The surface this binder covers is a stretch of β-sheet and its bordering loops on a DUF3768 domain-containing protein from Alphaproteobacteria. Aromatic and other hydrophobic side chains lie there beside a lysine and several acidic residues.

The target sequence is: MTNNLEQSTNILQSQIIAALNDRLRKYGIGGRIMMTQRIAALQQSEIHDIVQAIRSFDSFIEENDPHTEHDFGFVQIAQHSVFWKIDYYDESLSMHSPDKADPNVTVRVMTIMLADEY

The starting design, a 63-residue minibinder, is: MILIFLFMIRIVKNKEDLDKAVSEFRKKLEEISDDLAKDIDVYFFPLGDDEKYVFLHAVVELD

Nothing here is measured in a lab: structures and outcomes alike are computed predictions. Each variant is made from the working design, meaning the best one so far, and is compared with it. The starting design cannot be placed reliably on the target, so we begin without any contacts to trust.

If the binder takes on L3M+R10K, its engagement with the target is predicted to weaken. Both edits are conservative ones in its first strand, trading a branched hydrophobic side chain for a flexible one and one positive charge for another. Neither design docks convincingly, so there are no contacts to explain the loss, and the pair is dropped.

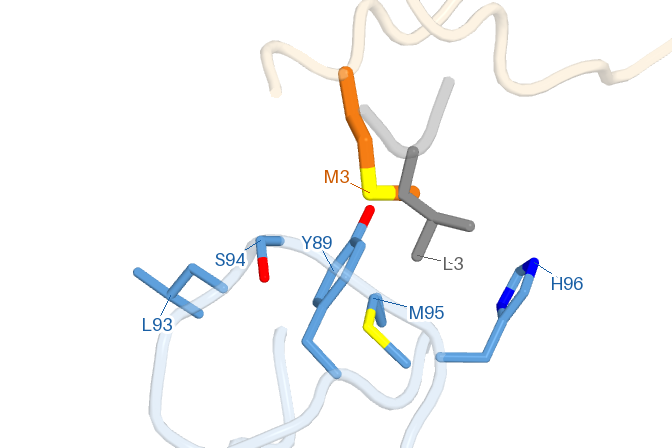
Binder edit L3M, with the old side chain in gray, the new one in orange, and target residues Y89, L93, S94, M95 and H96 in blue. In every panel, a dashed line is a polar contact in that particular model; the text goes by what most predictions agree on, which may be fewer bonds.

For L3K, binding is expected to fall. This puts a charge where the first strand had a leucine. The position may prefer a hydrophobic side chain, but with the binder's placement still uncertain that is only an inference, and leucine stays.

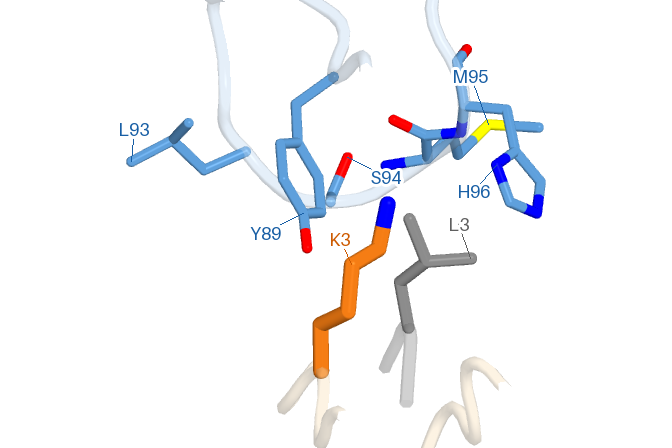
Binder edit L3K, shown with target residues Y89, L93, S94, M95 and H96.

With L3V on the binder, predicted affinity roughly matches that of the working design. Valine is smaller than leucine but remains hydrophobic, and its β-branched shape generally suits a strand. It brings no clearer picture of the complex and is not kept.

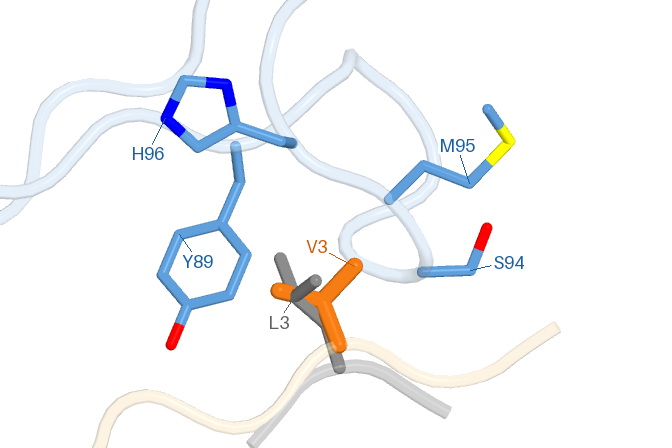
Binder edit L3V, shown with target residues Y89, S94, M95 and H96.

The binder bearing Y43N is predicted to hold the target less well than the working design. A large aromatic residue in the second strand becomes a short amide with little liking for β-structure. That could matter, though the docking is too uncertain to say, and the edit is discarded.

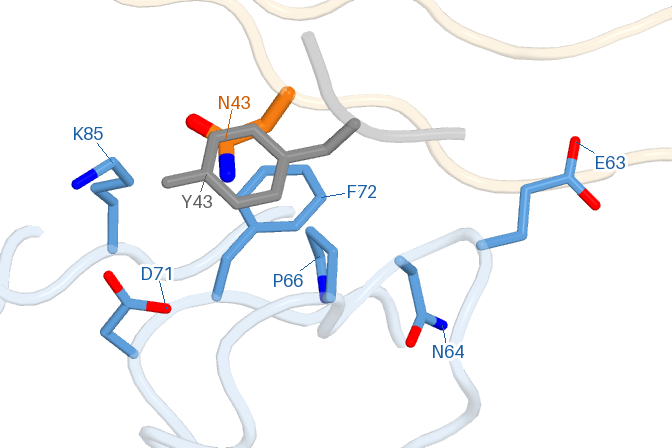
Binder edit Y43N among target residues E63, N64, P66, D71, F72 and K85.

The I9M variant is modelled as a poorer binder than the working design. Methionine keeps this first-strand position hydrophobic but gives up isoleucine's branching and rigidity. Again there is no dependable interface to read a cause from, and isoleucine remains.

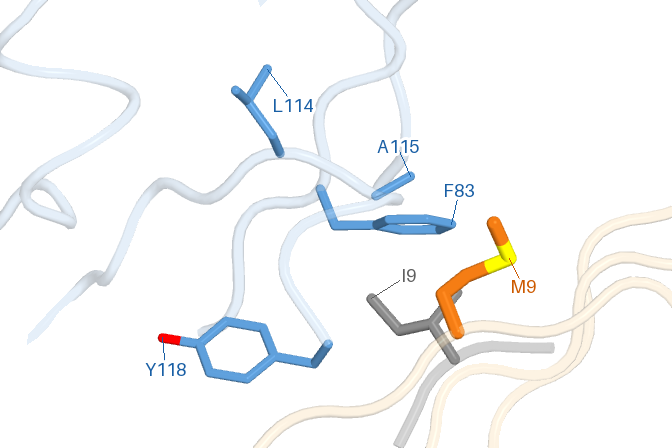
Binder edit I9M, shown with target residues F83, L114, A115 and Y118.

If the binder acquires L3M+F44Q, its engagement is expected to suffer. The methionine in the first strand now comes with a polar replacement for a phenylalanine in the second. L3M has appeared in two losing pairs but never alone, so we cannot pin either loss on it. The complex is still unresolved, and the starting design stands.

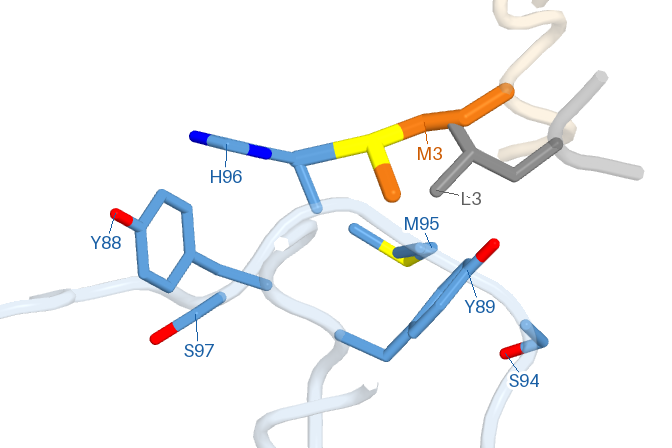
Binder edit L3M, shown with target residues Y88, Y89, S94, M95, H96 and S97.

For F5Y+Y43R, binding is predicted to hold about level. The first strand gains a hydroxyl on an aromatic ring, and the second exchanges a ring for a long, positively charged side chain. With no settled binding mode, we cannot tell whether both are neutral or one offsets the other. The pair is not adopted.

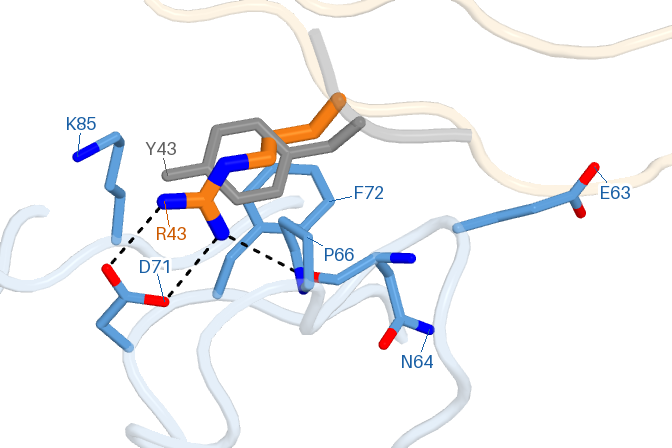
Binder edit Y43R among target residues E63, N64, P66, D71, F72 and K85.

With P46R, computed affinity drops below that of the working design. Proline restricts the backbone at this point in the second strand, whereas arginine frees it and adds a charge. Either change might be responsible, as no reliable contacts distinguish them, and proline stays.

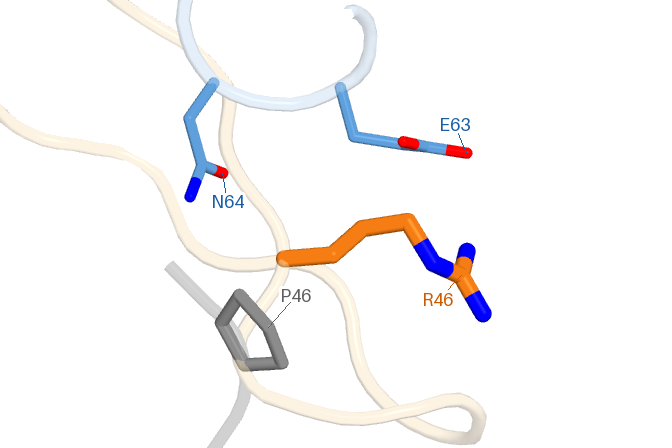
Binder edit P46R, shown with target residues E63 and N64.

The binder bearing Y43R+H57Q is predicted to grip the target better than the working design, and it now has a credible position on the surface. Its R43, in the second strand, forms a salt bridge with target D71 and lies against target F72, although it also comes near the like charge of target K85. Its Q57, in the third strand, rests on target K85 and hydrogen-bonds to both that lysine and target D87. An amide suits such a pair because it can accept a hydrogen bond from the amine and donate one to the carboxylate. This comparison cannot divide the credit between the edits, and both are carried forward.

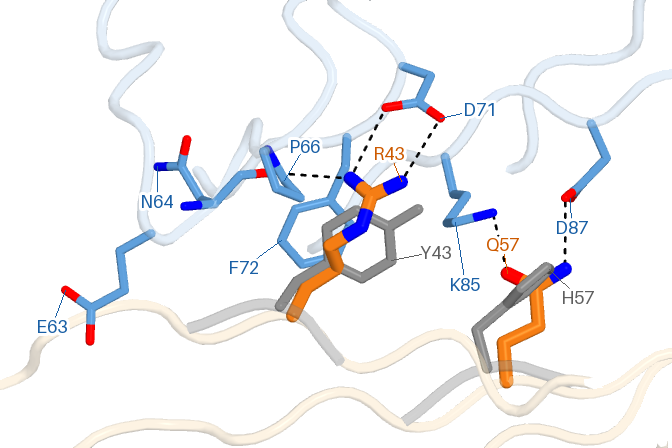
Binder edits Y43R+H57Q, shown with target residues including N64, P66, D71, F72, K85 and D87.

The F45V variant is modelled as a far better binder than the working design. The old phenylalanine, in the second strand, contacts target N64, F74 and F83. Valine keeps F74 and F83 and exchanges N64 for F72, so it sits wholly against the target's phenylalanine cluster. Binder R43 picks up the contact with N64, while packing is lost between binder K52 and target E63, binder F55 and target M113, and binder Q57 and target K85. The large gain despite those losses suggests that a compact side chain lets the strand seat better on an already bulky aromatic patch. F45V joins the working design.

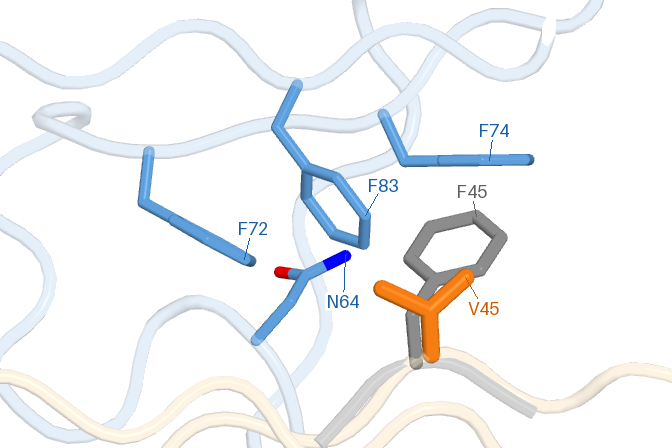
Binder edit F45V, shown with target residues N64, F72, F74 and F83.

If the binder takes on Q57H, restoring its original histidine, engagement is predicted to weaken. Histidine still hydrogen-bonds to target D87, but it only leans against target K85, where glutamine makes a hydrogen bond. The salt bridge from binder D41 to K85 also goes. This reversal isolates position 57 and indicates that glutamine contributes in its own right, probably by bonding to both charged partners. Glutamine is retained.

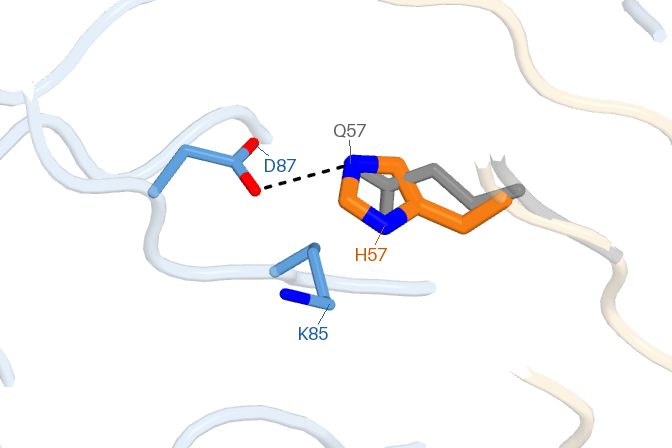
Binder edit Q57H, shown with target residues K85 and D87.

For E61Y, binding is expected to rise. The glutamate in the third strand lies against target H96, whereas tyrosine settles on target M95, a good partner for an aromatic ring. Nearby, binder L3 gains a main-chain hydrogen bond with target S94 and binder F5 meets target H96. Binder F55 also recovers target M113, though binder D41 loses its salt bridge to target K85. A closer fit along the target loop that carries M95 plausibly accounts for the gain, and the edit is kept.

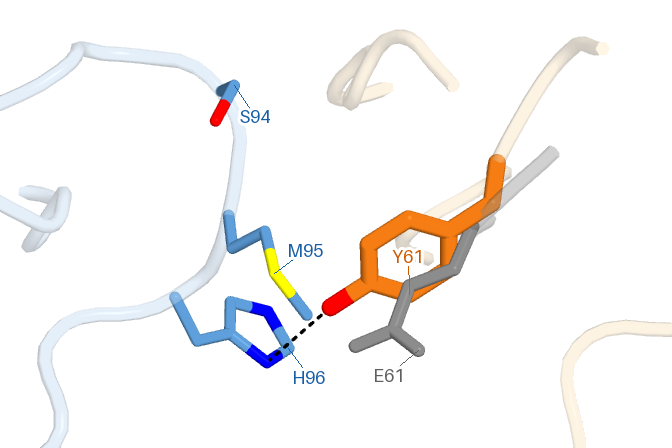
Binder edit E61Y, shown with target residues S94, M95 and H96.

With F7L+K52R, predicted affinity is about that of the working design. Leucine in the first strand touches target M113 and Y118 just as phenylalanine does, and arginine in the third preserves lysine's salt bridge to target E63. Elsewhere, target K85 regains its salt bridge with binder D41 but loses its hydrogen bond with binder Q57, and binder F5 leaves target H96. Each replacement seems to do its predecessor's job, and neither is taken up.

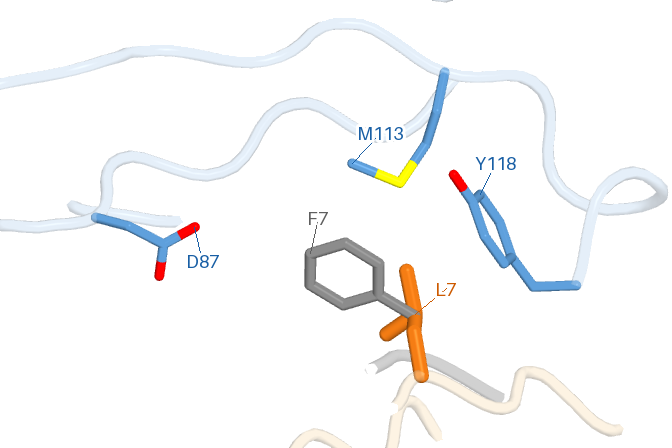
Binder edit F7L, shown with target residues D87, M113 and Y118.

The binder bearing L3I+Y53N is expected to stick less well than the working design. Isoleucine keeps leucine's contacts with target Y89, M95 and H96, but touches S94 without the main-chain hydrogen bond. In the third strand, Y53 spans target F74, S81, F83 and A115 and hydrogen-bonds to S81, while asparagine reaches only F83. Losing the tyrosine looks the likelier cause, although the edits are not tested separately. Both are dropped.

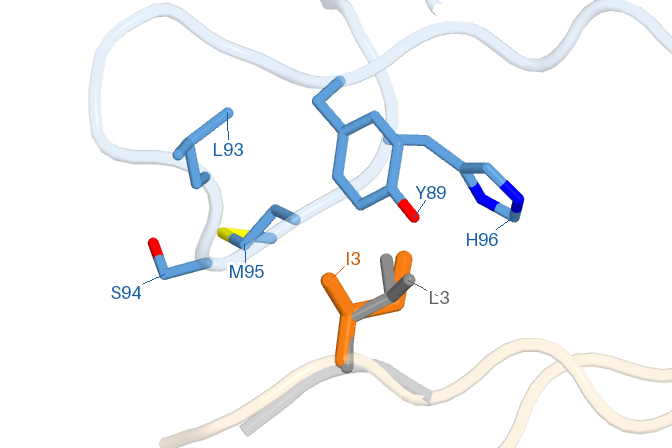
Binder edit L3I, shown with target residues Y89, L93, S94, M95 and H96.

The F7V+M8V variant is modelled as about as good a binder as the working design. Valine at position 7 keeps target Y118 but lets go of M113, and position 8 loses what was only a glancing contact with Y118. Target H96 shifts from binder L3 and F5 to binder D39, and the bond from L3 to target S94 disappears. Binder D41 now lies against target K85 and near the like charge of D71. These rearrangements appear to cost little overall, and the working design is unchanged.

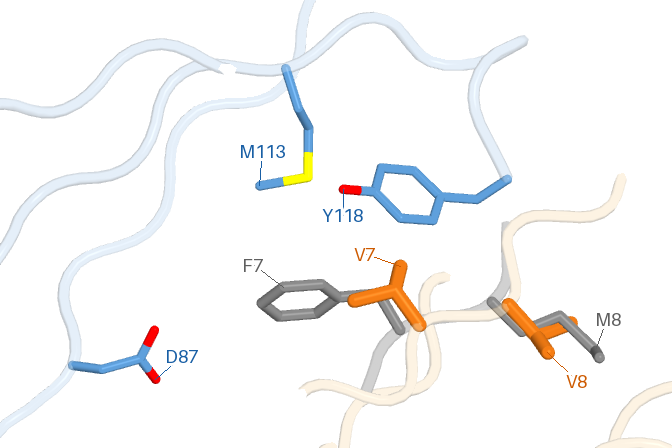
Binder edits F7V+M8V, shown with target residues D87, M113 and Y118.

If the binder takes on F7N, its engagement is predicted to improve. Asparagine still rests against target Y118 but gives up phenylalanine's contact with M113, and binder L3 loses both its backbone bond to target S94 and its contact with H96. The contacts do not explain the gain. Together with the leucine and valine variants, it suggests that position 7 has no need of a large ring, and perhaps a small polar group is more comfortable there. F7N is carried forward.

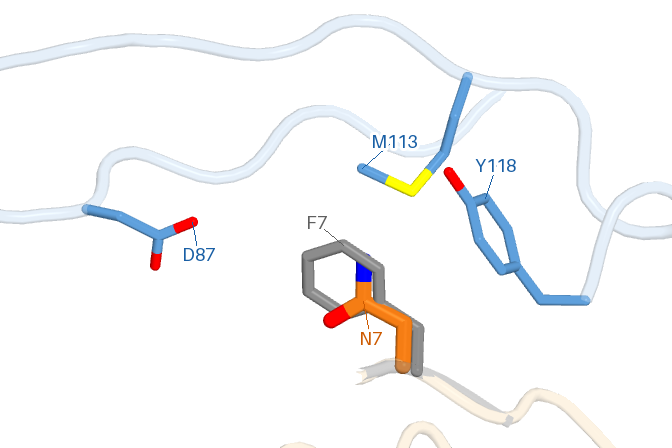
Binder edit F7N, shown with target residues D87, M113 and Y118.

For M8L+V59A, binding is expected to stay much the same. Before and after, position 8 in the first strand only grazes target Y118, and position 59 in the third only grazes target H96. Binder L3 recovers its links to target S94 and H96, and binder Y61 gains a hydrogen bond to H96, without evident benefit. Both edited positions look peripheral, and the pair is left behind.

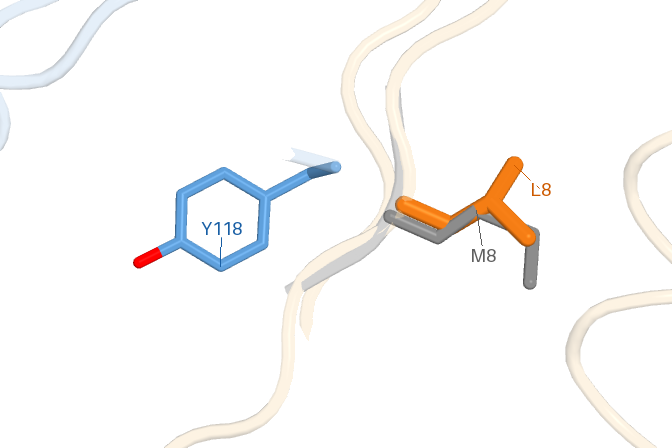
Binder edit M8L, shown with target residue Y118.

With D39E, computed affinity is essentially level with the working design. This binder loop residue keeps its negative charge and grows by one methylene. Neither version makes a lasting contact with the target, which fits the lack of effect, and aspartate stays.

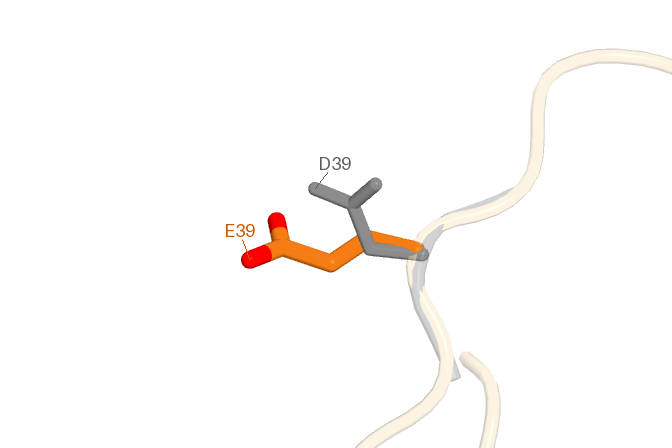
Binder edit D39E, with no target residue near enough to be drawn.

The binder bearing F55D+Q57W is predicted to hold the target far less well than the working design, and it can no longer be placed with confidence. In the working design, F55 of the third strand covers target F72, F83, K85 and M113, while Q57 bonds to target K85 and D87. Aspartate would push a charge into a largely hydrophobic patch, and tryptophan would put a bulky ring where an amide serves both polar partners. Either could be damaging, and the pair is rejected.

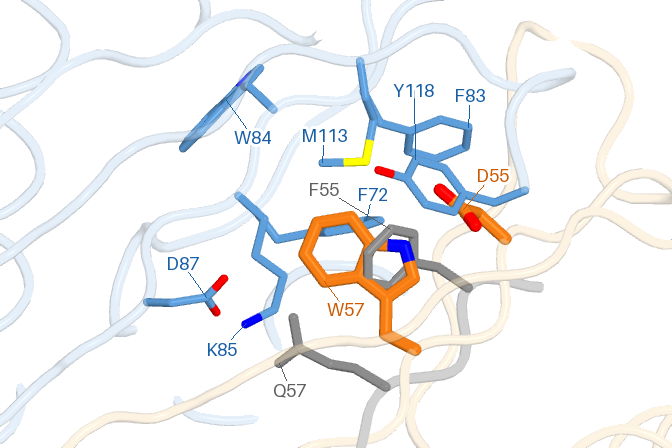
Binder edits F55D+Q57W laid onto the earlier design's pose, with target residues including F72, F83, K85, D87 and M113.

The best design overall therefore carries F7N+Y43R+F45V+H57Q+E61Y. It is predicted to bind far better than the starting design, with a confidently modelled interface.

Its sequence is: MILIFLNMIRIVKNKEDLDKAVSEFRKKLEEISDDLAKDIDVRFVPLGDDEKYVFLQAVVYLD

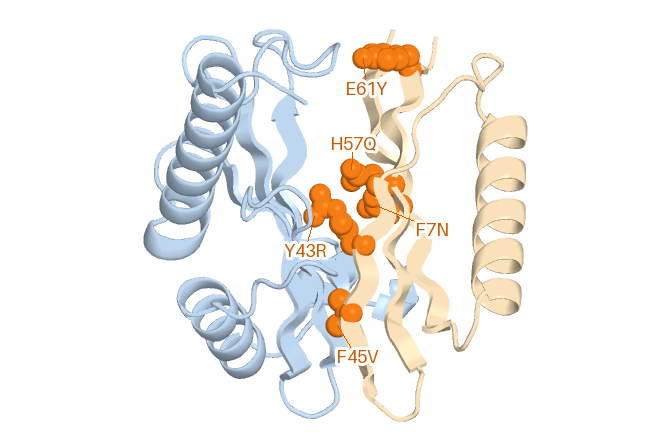
The whole final complex, with the target in pale blue, the binder in pale orange, and side chains that differ from the start as orange spheres.

What the predictions favor against this target is a three-stranded binder face with a well-fitted hydrophobic centre. The target's F72, F74 and F83 are met by binder V45, F55 and Y53. Position 45 does much better with compact valine than with phenylalanine, while 53 and 55 supply broad aromatic surfaces, with Y53 also bonding to target S81. The case for those two rings rests on their contacts and on paired edits.

Beside that centre, the predictions favor polar side chains matched to the target's charges. Glutamine at binder position 57 bridges target K85 and D87 and outperforms histidine. Arginine at 43 pairs with target D71, although its contribution is never isolated, and either lysine or arginine at 52 pairs with target E63. Binder D41 pairs with target K85 in the final model, but that bridge comes and goes without tracking the outcome.

Around the rim, the predictions favor tyrosine over glutamate at binder position 61, against target M95, and asparagine over phenylalanine at 7, against target Y118. Hydrophobic binder residues complete the cover, with L3 and F5 on target Y89, I9 on target F83, A115 and Y118, and P46 on target I61. Main-chain hydrogen bonds join binder I9 to target Y118 and binder F44 to target E63.

The edits tried at binder positions 8, 39 and 59 offer little, and lysine at 3, methionine at 9, asparagine at 43 and arginine at 46 are each disfavored in the starting design. Above all, the predictions argue against a bulky ring at 45, and against variants that replace the central aromatics with short polar or charged residues or give up the amide at 57.